The target is the antirestriction protein ArdA.

Target sequence: MSVTLSANYTEIFDTETVEKIDELLEENYALDDMLQFIDNHSEGDFVAYYEEYVRCGEAIGYEAVDALIDEMGCVSDVQDCDERYQGCYGSTAEFAEEMVSEIYGDIPSIVVVDWEATWDSALRYDYTDCIAGYREVYFFRDC

Starting binder sequence: MSRAELEALVEAVRAGDKYAAKDLRYELKDMSIEALQFIAELLGIDHAGMSRKQVRKAILKALH

Structure prediction before any mutation:
């Protein structure tokens, strides 16, 4: 039998953290999800960013938000990440081709473009590639 | 990337070069634990007892 951390969280965490948990419980957030987030990151990250994390995860998918946090190493980068999200692509080259097409229109079929070189020389200075697995790369515009 | 090139890159990042910072973050994706430990030492990060993932995360936080 487990006594859930829900029964003991008021004795484990700082006052500010407990107050935030209690506030969010009243707003129908799930305790287990909050506790898992604190375990994955920290109490400070929870107090500062959990609501934004959930908002973004619901908007663009938690896999994309988690990939961004892992790539950047800081939970704070979730702030407004739904507005910066560009999509999931199989590679940086595929992203580069799509992005250039959106900005400048389609490339004439007789032109051969080195899309990986286009990414390496230019686009990677304006975008972040967050690799989550084989052919599963989440892209975000830099702030 | 050579140790000398890494030292130059870290020096540029400390000087506020935003392109160097982006280049360094990009290089971190595939670095061995030994290379990460070298960068950590250049940044003054104590890496004792840390895994590869932990060292990388500490470097990223220091660059943030």
């Amino acid at each position: 039998m487990s006594v859930t951390l829900s029964a003991n969280y008021t004795e484990i965490f700082d006052t500010e953290t407990v107050e935030k948990i209690d506030e969010l419980l009243e707003e129908n957030y799930a305790l287990d999800d909050m506790l898992q987030f604190i375990d994955n990151h920290s109490e400070g990250d929870f107090v500062a960013y959990y609501e934004e994390y959930v908002r973004c995860g619901e908007a663009i998918g938690y896999e994309a938000v988690d990939a961004l946090i892992d790539e950047m190493g800081c939970v704070s980068d979730v702030q407004d990440c739904d507005e910066r999200y560009q999509g999931c692509y199989g590679s940086t080259a595929e992203f580069a081709e799509e992005m250039v097409s959106e900005i400048y229109g389609d490339i004439p079929s007789i032109v051969v473009v080195d899309w990986e070189a286009t990414w390496d020389s230019a686009l990677r200075y304006d975008y972040t590639d967050c690799i989550a697995g084989y052919r599963e790369v989440y892209f975000f515009r830099d702030c | 990337m050579s140790r000398a090139e890494l030292e130059a890159l870290v020096e540029a990042v400390r000087a506020g070069d935003k392109y160097a910072a982006k280049d360094l973050r990009y290089e971190l994706k595939d670095m061995s634990i030994e290379a990460l430990q070298f960068i950590a030492e250049l940044l003054g990060i104590d890496h004792a007892g840390m895994s590869r993932k932990q060292v990388r995360k500490a470097i990223l936080k220091a660059l943030h």

All structures here, and all gains and losses in binding, are computed rather than measured.

## Step 1: R56Y

What is the predicted binding consequence of R56Y? Reduced binding. In binder helix 4, R56 forms a salt bridge with target E71 and hydrogen-bonds to the backbone of D70 and E71. Uncharged tyrosine holds no lasting contact, and new bonds elsewhere apparently fail to compensate. The starting design remains the current lead.

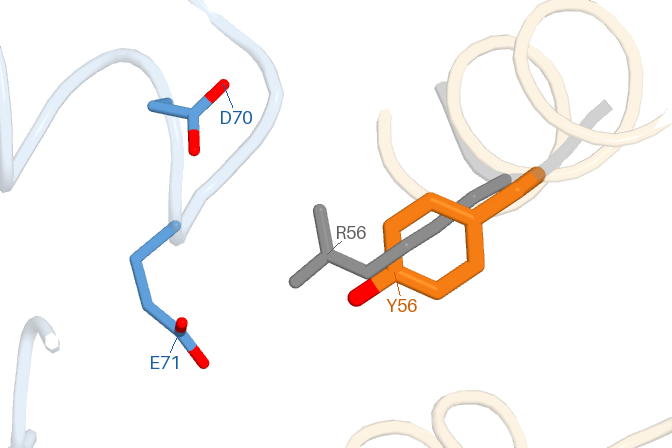
R56Y beside target D70 and E71, with the old side chain gray, the new one orange and target residues blue. Dashes in these pictures mark polar contacts in a single prediction; the text follows the consensus of the predictions, so the two can differ.

## Step 2: D23W

How does D23W affect predicted affinity? It decreases sharply. D23, in binder helix 2, pairs with target R124 and hydrogen-bonds to Y125. With tryptophan, no reliable binding arrangement emerges, plausibly because a bulky ring replaces a compact negative charge.

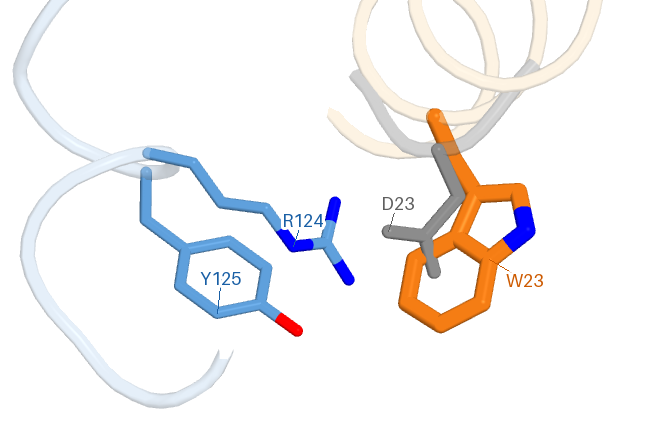
D23W beside target R124 and Y125.

## Step 3: Y26R

True or false: compared with the current lead, Y26R changes predicted binding very little. False; it deteriorates. Y26, in helix 2, hydrogen-bonds to target W119 and rests against R124. Arginine still touches R124 but loses the hydrogen bond and brings two positive charges together, probably causing repulsion.

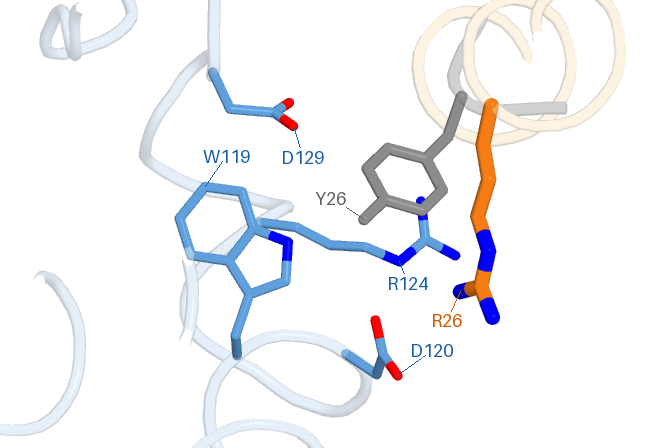
Y26R among target W119, D120, R124 and D129.

## Step 4: K29M/R56H

Is K29M/R56H likely to harm binding? Yes, a large loss is predicted. Binder K29, in helix 2, forms salt bridges with target E71 and D129, and R56 also pairs with E71. The variant has no dependable pose. Removing two positive charges from this acidic patch is a likely cause, though the swaps' shares cannot be separated.

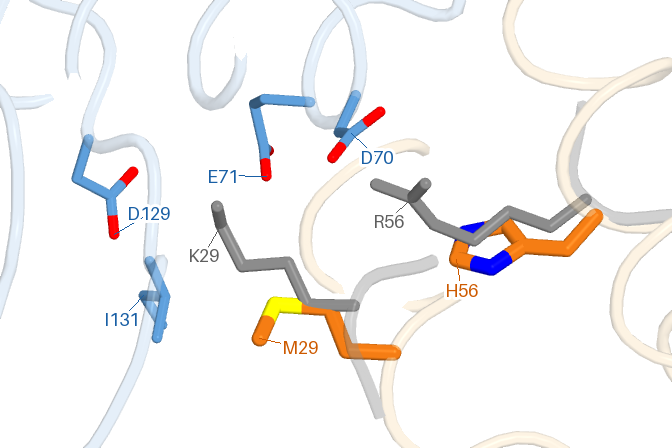
K29M/R56H near target D70, E71, D129 and I131.

## Step 5: D23E

What is D23E expected to do to binding? Reduce it greatly. Glutamate keeps the salt bridge to target R124 but loses aspartate's hydrogen bond and packing with Y125. Charge alone seems insufficient: the shorter side chain appears to fit both partners at once.

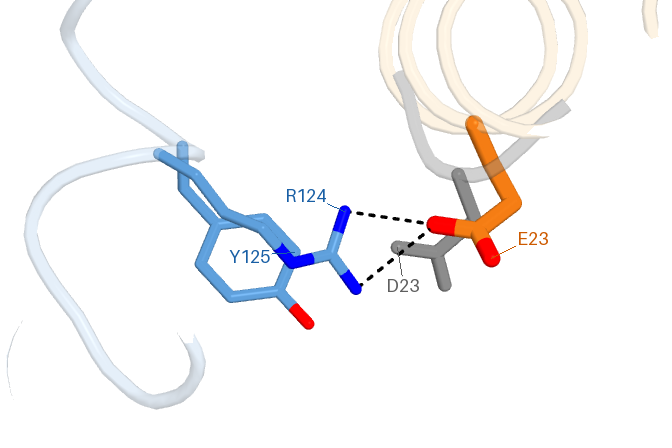
D23E beside target R124 and Y125.

## Step 6: L60F

What effect does L60F have on modelled affinity? It falls steeply. L60, in helix 4, nestles against target M72 and G73. Phenylalanine is also hydrophobic, yet yields no credible complex, suggesting that its larger, rigid ring does not fit.

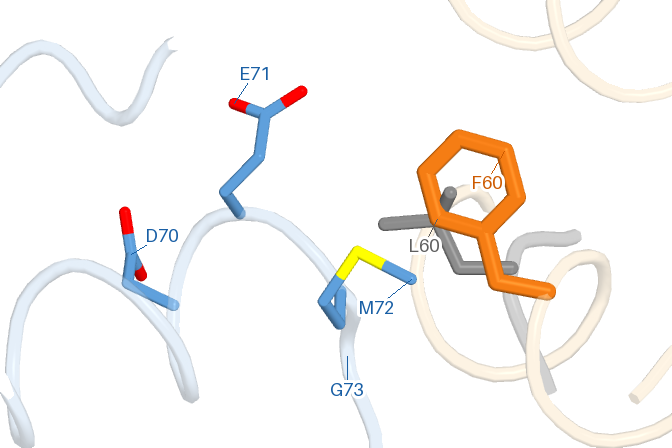
L60F near target D70, E71, M72 and G73.

## Step 7: R56S

True or false: R56S leaves predicted binding about the same. False; it weakens. Serine keeps none of arginine's bonds to target D70 and E71, and binder K29 loses its hydrogen bond to the D129 backbone. Like tyrosine, serine presumably lacks the necessary charged tip.

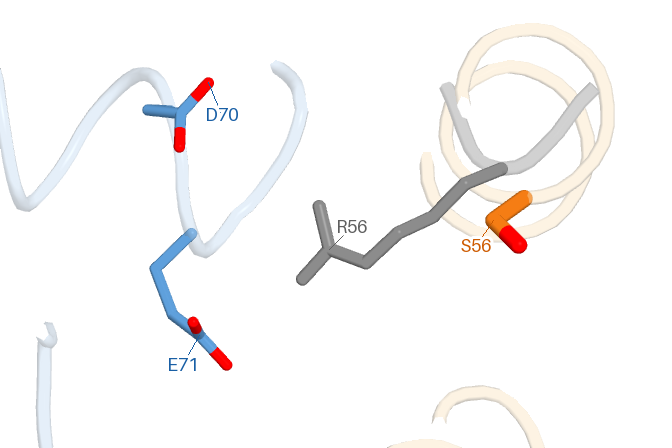
R56S beside target D70 and E71.

## Step 8: H64Q

Is H64Q expected to be harmful to binding? Yes, very. H64, in the binder's terminal loop, touches target C74 and hydrogen-bonds to S76 and D77. Glutamine retains only the C74 contact. Although polar, it may not place its bonding groups as the histidine ring does.

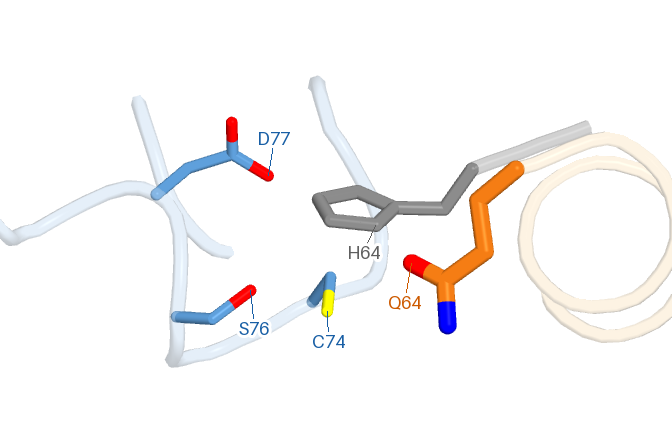
H64Q near target C74, S76 and D77.

## Step 9: Y19H/K29R

What is the computed binding consequence of Y19H/K29R? Enhanced binding. Both helix 2 positions keep their partners: H19 leans on target Y125, while R29 forms salt bridges with E71 and D129 and bonds to the D129 backbone. Nearby, binder K22 gains contact with target R124, and Y26 a hydrogen bond to D129. These additions may explain the gain, but neither swap can be credited alone. Both enter the current lead.

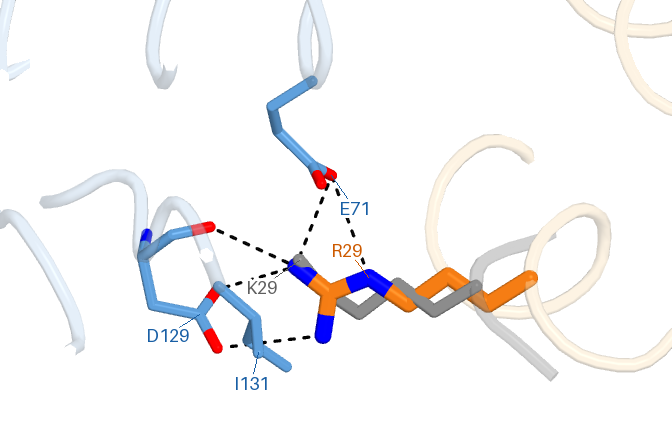
K29R near target E71, D129 and I131.

## Step 10: H19E/K22Q

How does predicted affinity respond to H19E/K22Q? It drops heavily. Binder H19 touches target Y125. K22, also in helix 2, lies against R124 and Y125, hydrogen-bonds to T128 and the backbone of R124 and Y127, and pairs with D142. The variant finds no convincing pose. Losing the ring, losing the positive charge or adding a negative one could each contribute.

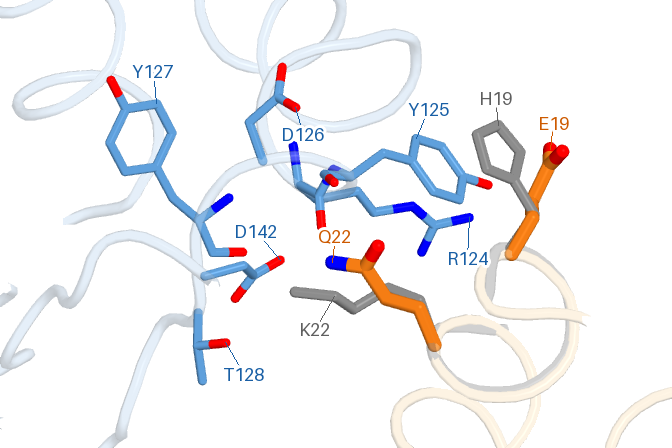
H19E/K22Q laid onto the current lead's pose, near target R124, Y125, D126, Y127, T128 and D142.

## Step 11: K57R

True or false: K57R makes little difference to modelled binding. False; it improves. K57, in helix 4, merely touches target G73. Arginine keeps that contact and adds hydrogen bonds to H41 and the backbone of N40 and G73, probably because its broad tip offers donors in several directions. K57R joins the current lead.

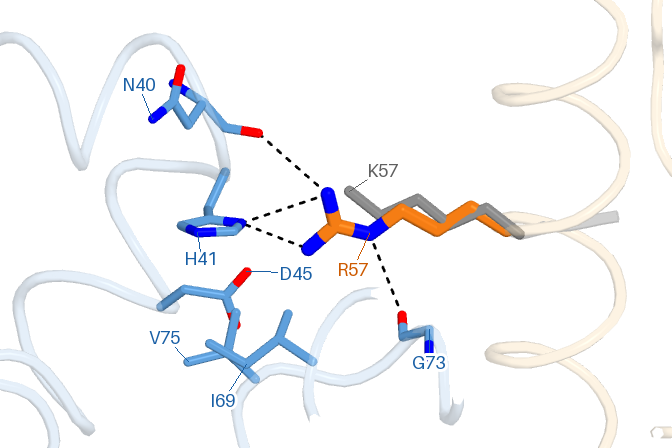
K57R among target N40, H41, D45, I69, G73 and V75.

## Step 12: Y26M

Is Y26M likely to damage binding? Yes, severely, by prediction. In the current lead, Y26 lies against target R124 and D129 and hydrogen-bonds to D129. Methionine only grazes R124, and binder D23 loses its bond to Y125. Together with Y26R, this suggests that the site suits a flat ring with a hydroxyl.

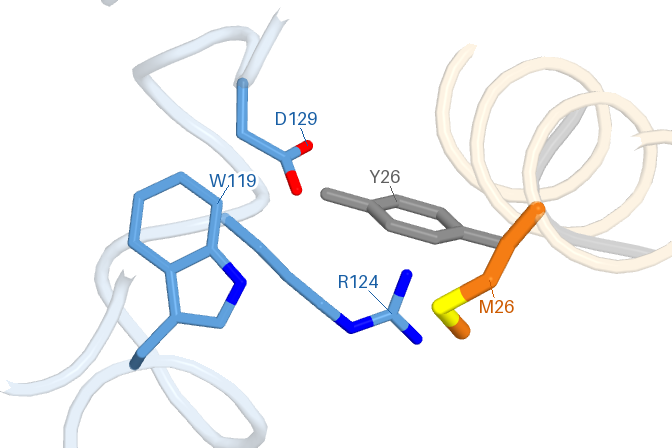
Y26M near target W119, R124 and D129.

## Step 13: K61Q

What does K61Q mean for predicted binding? It is enhanced. K61, in helix 4, rests on target C74. Glutamine preserves this contact, and its amide adds a hydrogen bond to the G73 backbone. That seems to outweigh losses elsewhere, including binder H64's bond to D77. K61Q is carried into the current lead.

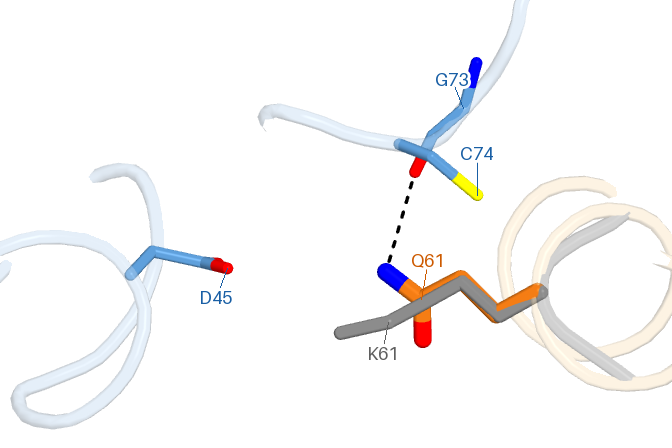
K61Q near target D45, G73 and C74.

## Step 14: R56K

What is the expected effect of R56K on affinity? It decreases. Lysine keeps the charge but has no stable hold on target D70 or E71, and neighbouring binder R57 loses its bonds to N40 and H41. Position 56 therefore seems to need arginine's reach and multiple hydrogen-bond donors as well as its charge.

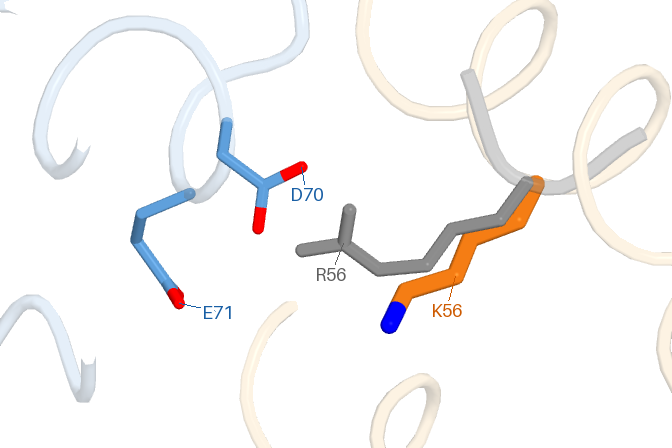
R56K beside target D70 and E71.

## Step 15: R25E

True or false: R25E hardly alters computed binding. False; it deteriorates greatly. R25, in helix 2, lies along target E71 and M72 and forms a salt bridge with E71. Glutamate gives no trustworthy pose, plausibly because attraction to E71 becomes repulsion.

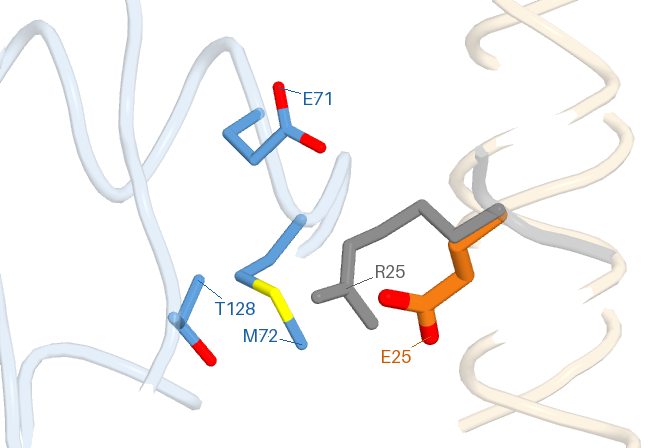
R25E laid onto the current lead's pose, near target E71, M72 and T128.

## Step 16: Q61T

Is Q61T predicted to hurt binding? Yes. Threonine still hydrogen-bonds to the target's G73 backbone but no longer touches C74, and binder R57 loses its bonds to the N40 and G73 backbone. The short, branched side chain seems unable to supply both bonding and packing, so Q61 stays.

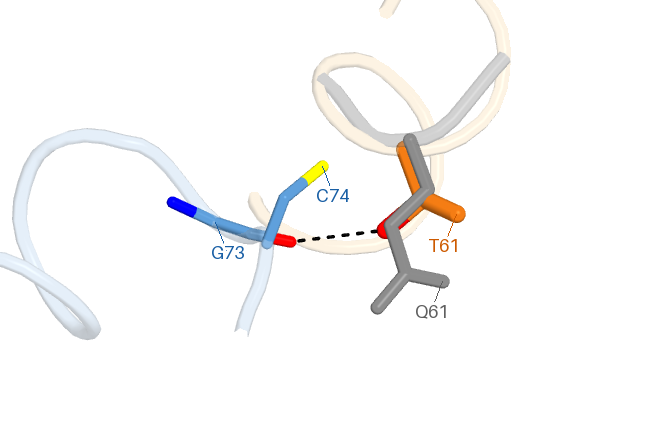
Q61T beside target G73 and C74.

## What the predictions favor

The best design overall carries Y19H/K29R/K57R/K61Q and is predicted to bind far better than the start, with a confidently modelled interface.

Final binder sequence: MSRAELEALVEAVRAGDKHAAKDLRYELRDMSIEALQFIAELLGIDHAGMSRKQVRRAILQALH

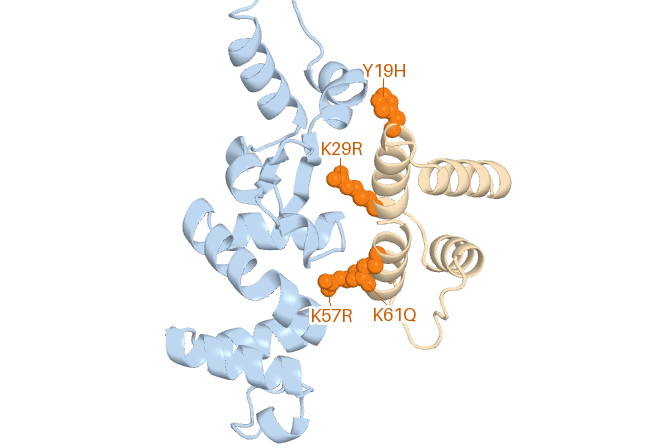
The final complex, with the target pale blue, the binder pale orange and side chains that differ from the start as orange spheres.

The predictions favor positive side chains facing the target's acids: binder R25, R29 and R56 around E71, R29 also at D129, K22 at D142 and K53 at D70. Arginine is preferred to lysine at 56 and 57, where it also bonds to the target's backbone.

Around target R124 and Y125, they favor a short acid at binder position 23 and tyrosine at 26, with histidine at 19 resting on Y125. Along target M72 to S76, they favor leucine at 60, glutamine at 61 and histidine at 64.

They argue against bulky rings at 23 or 60, a positive charge at 26, a negative one at 25, and stripping positive charge from the acidic patch. Similar chemistry is no guarantee: D23E and R56K both preserve charge, yet both lose hydrogen bonds and predicted affinity.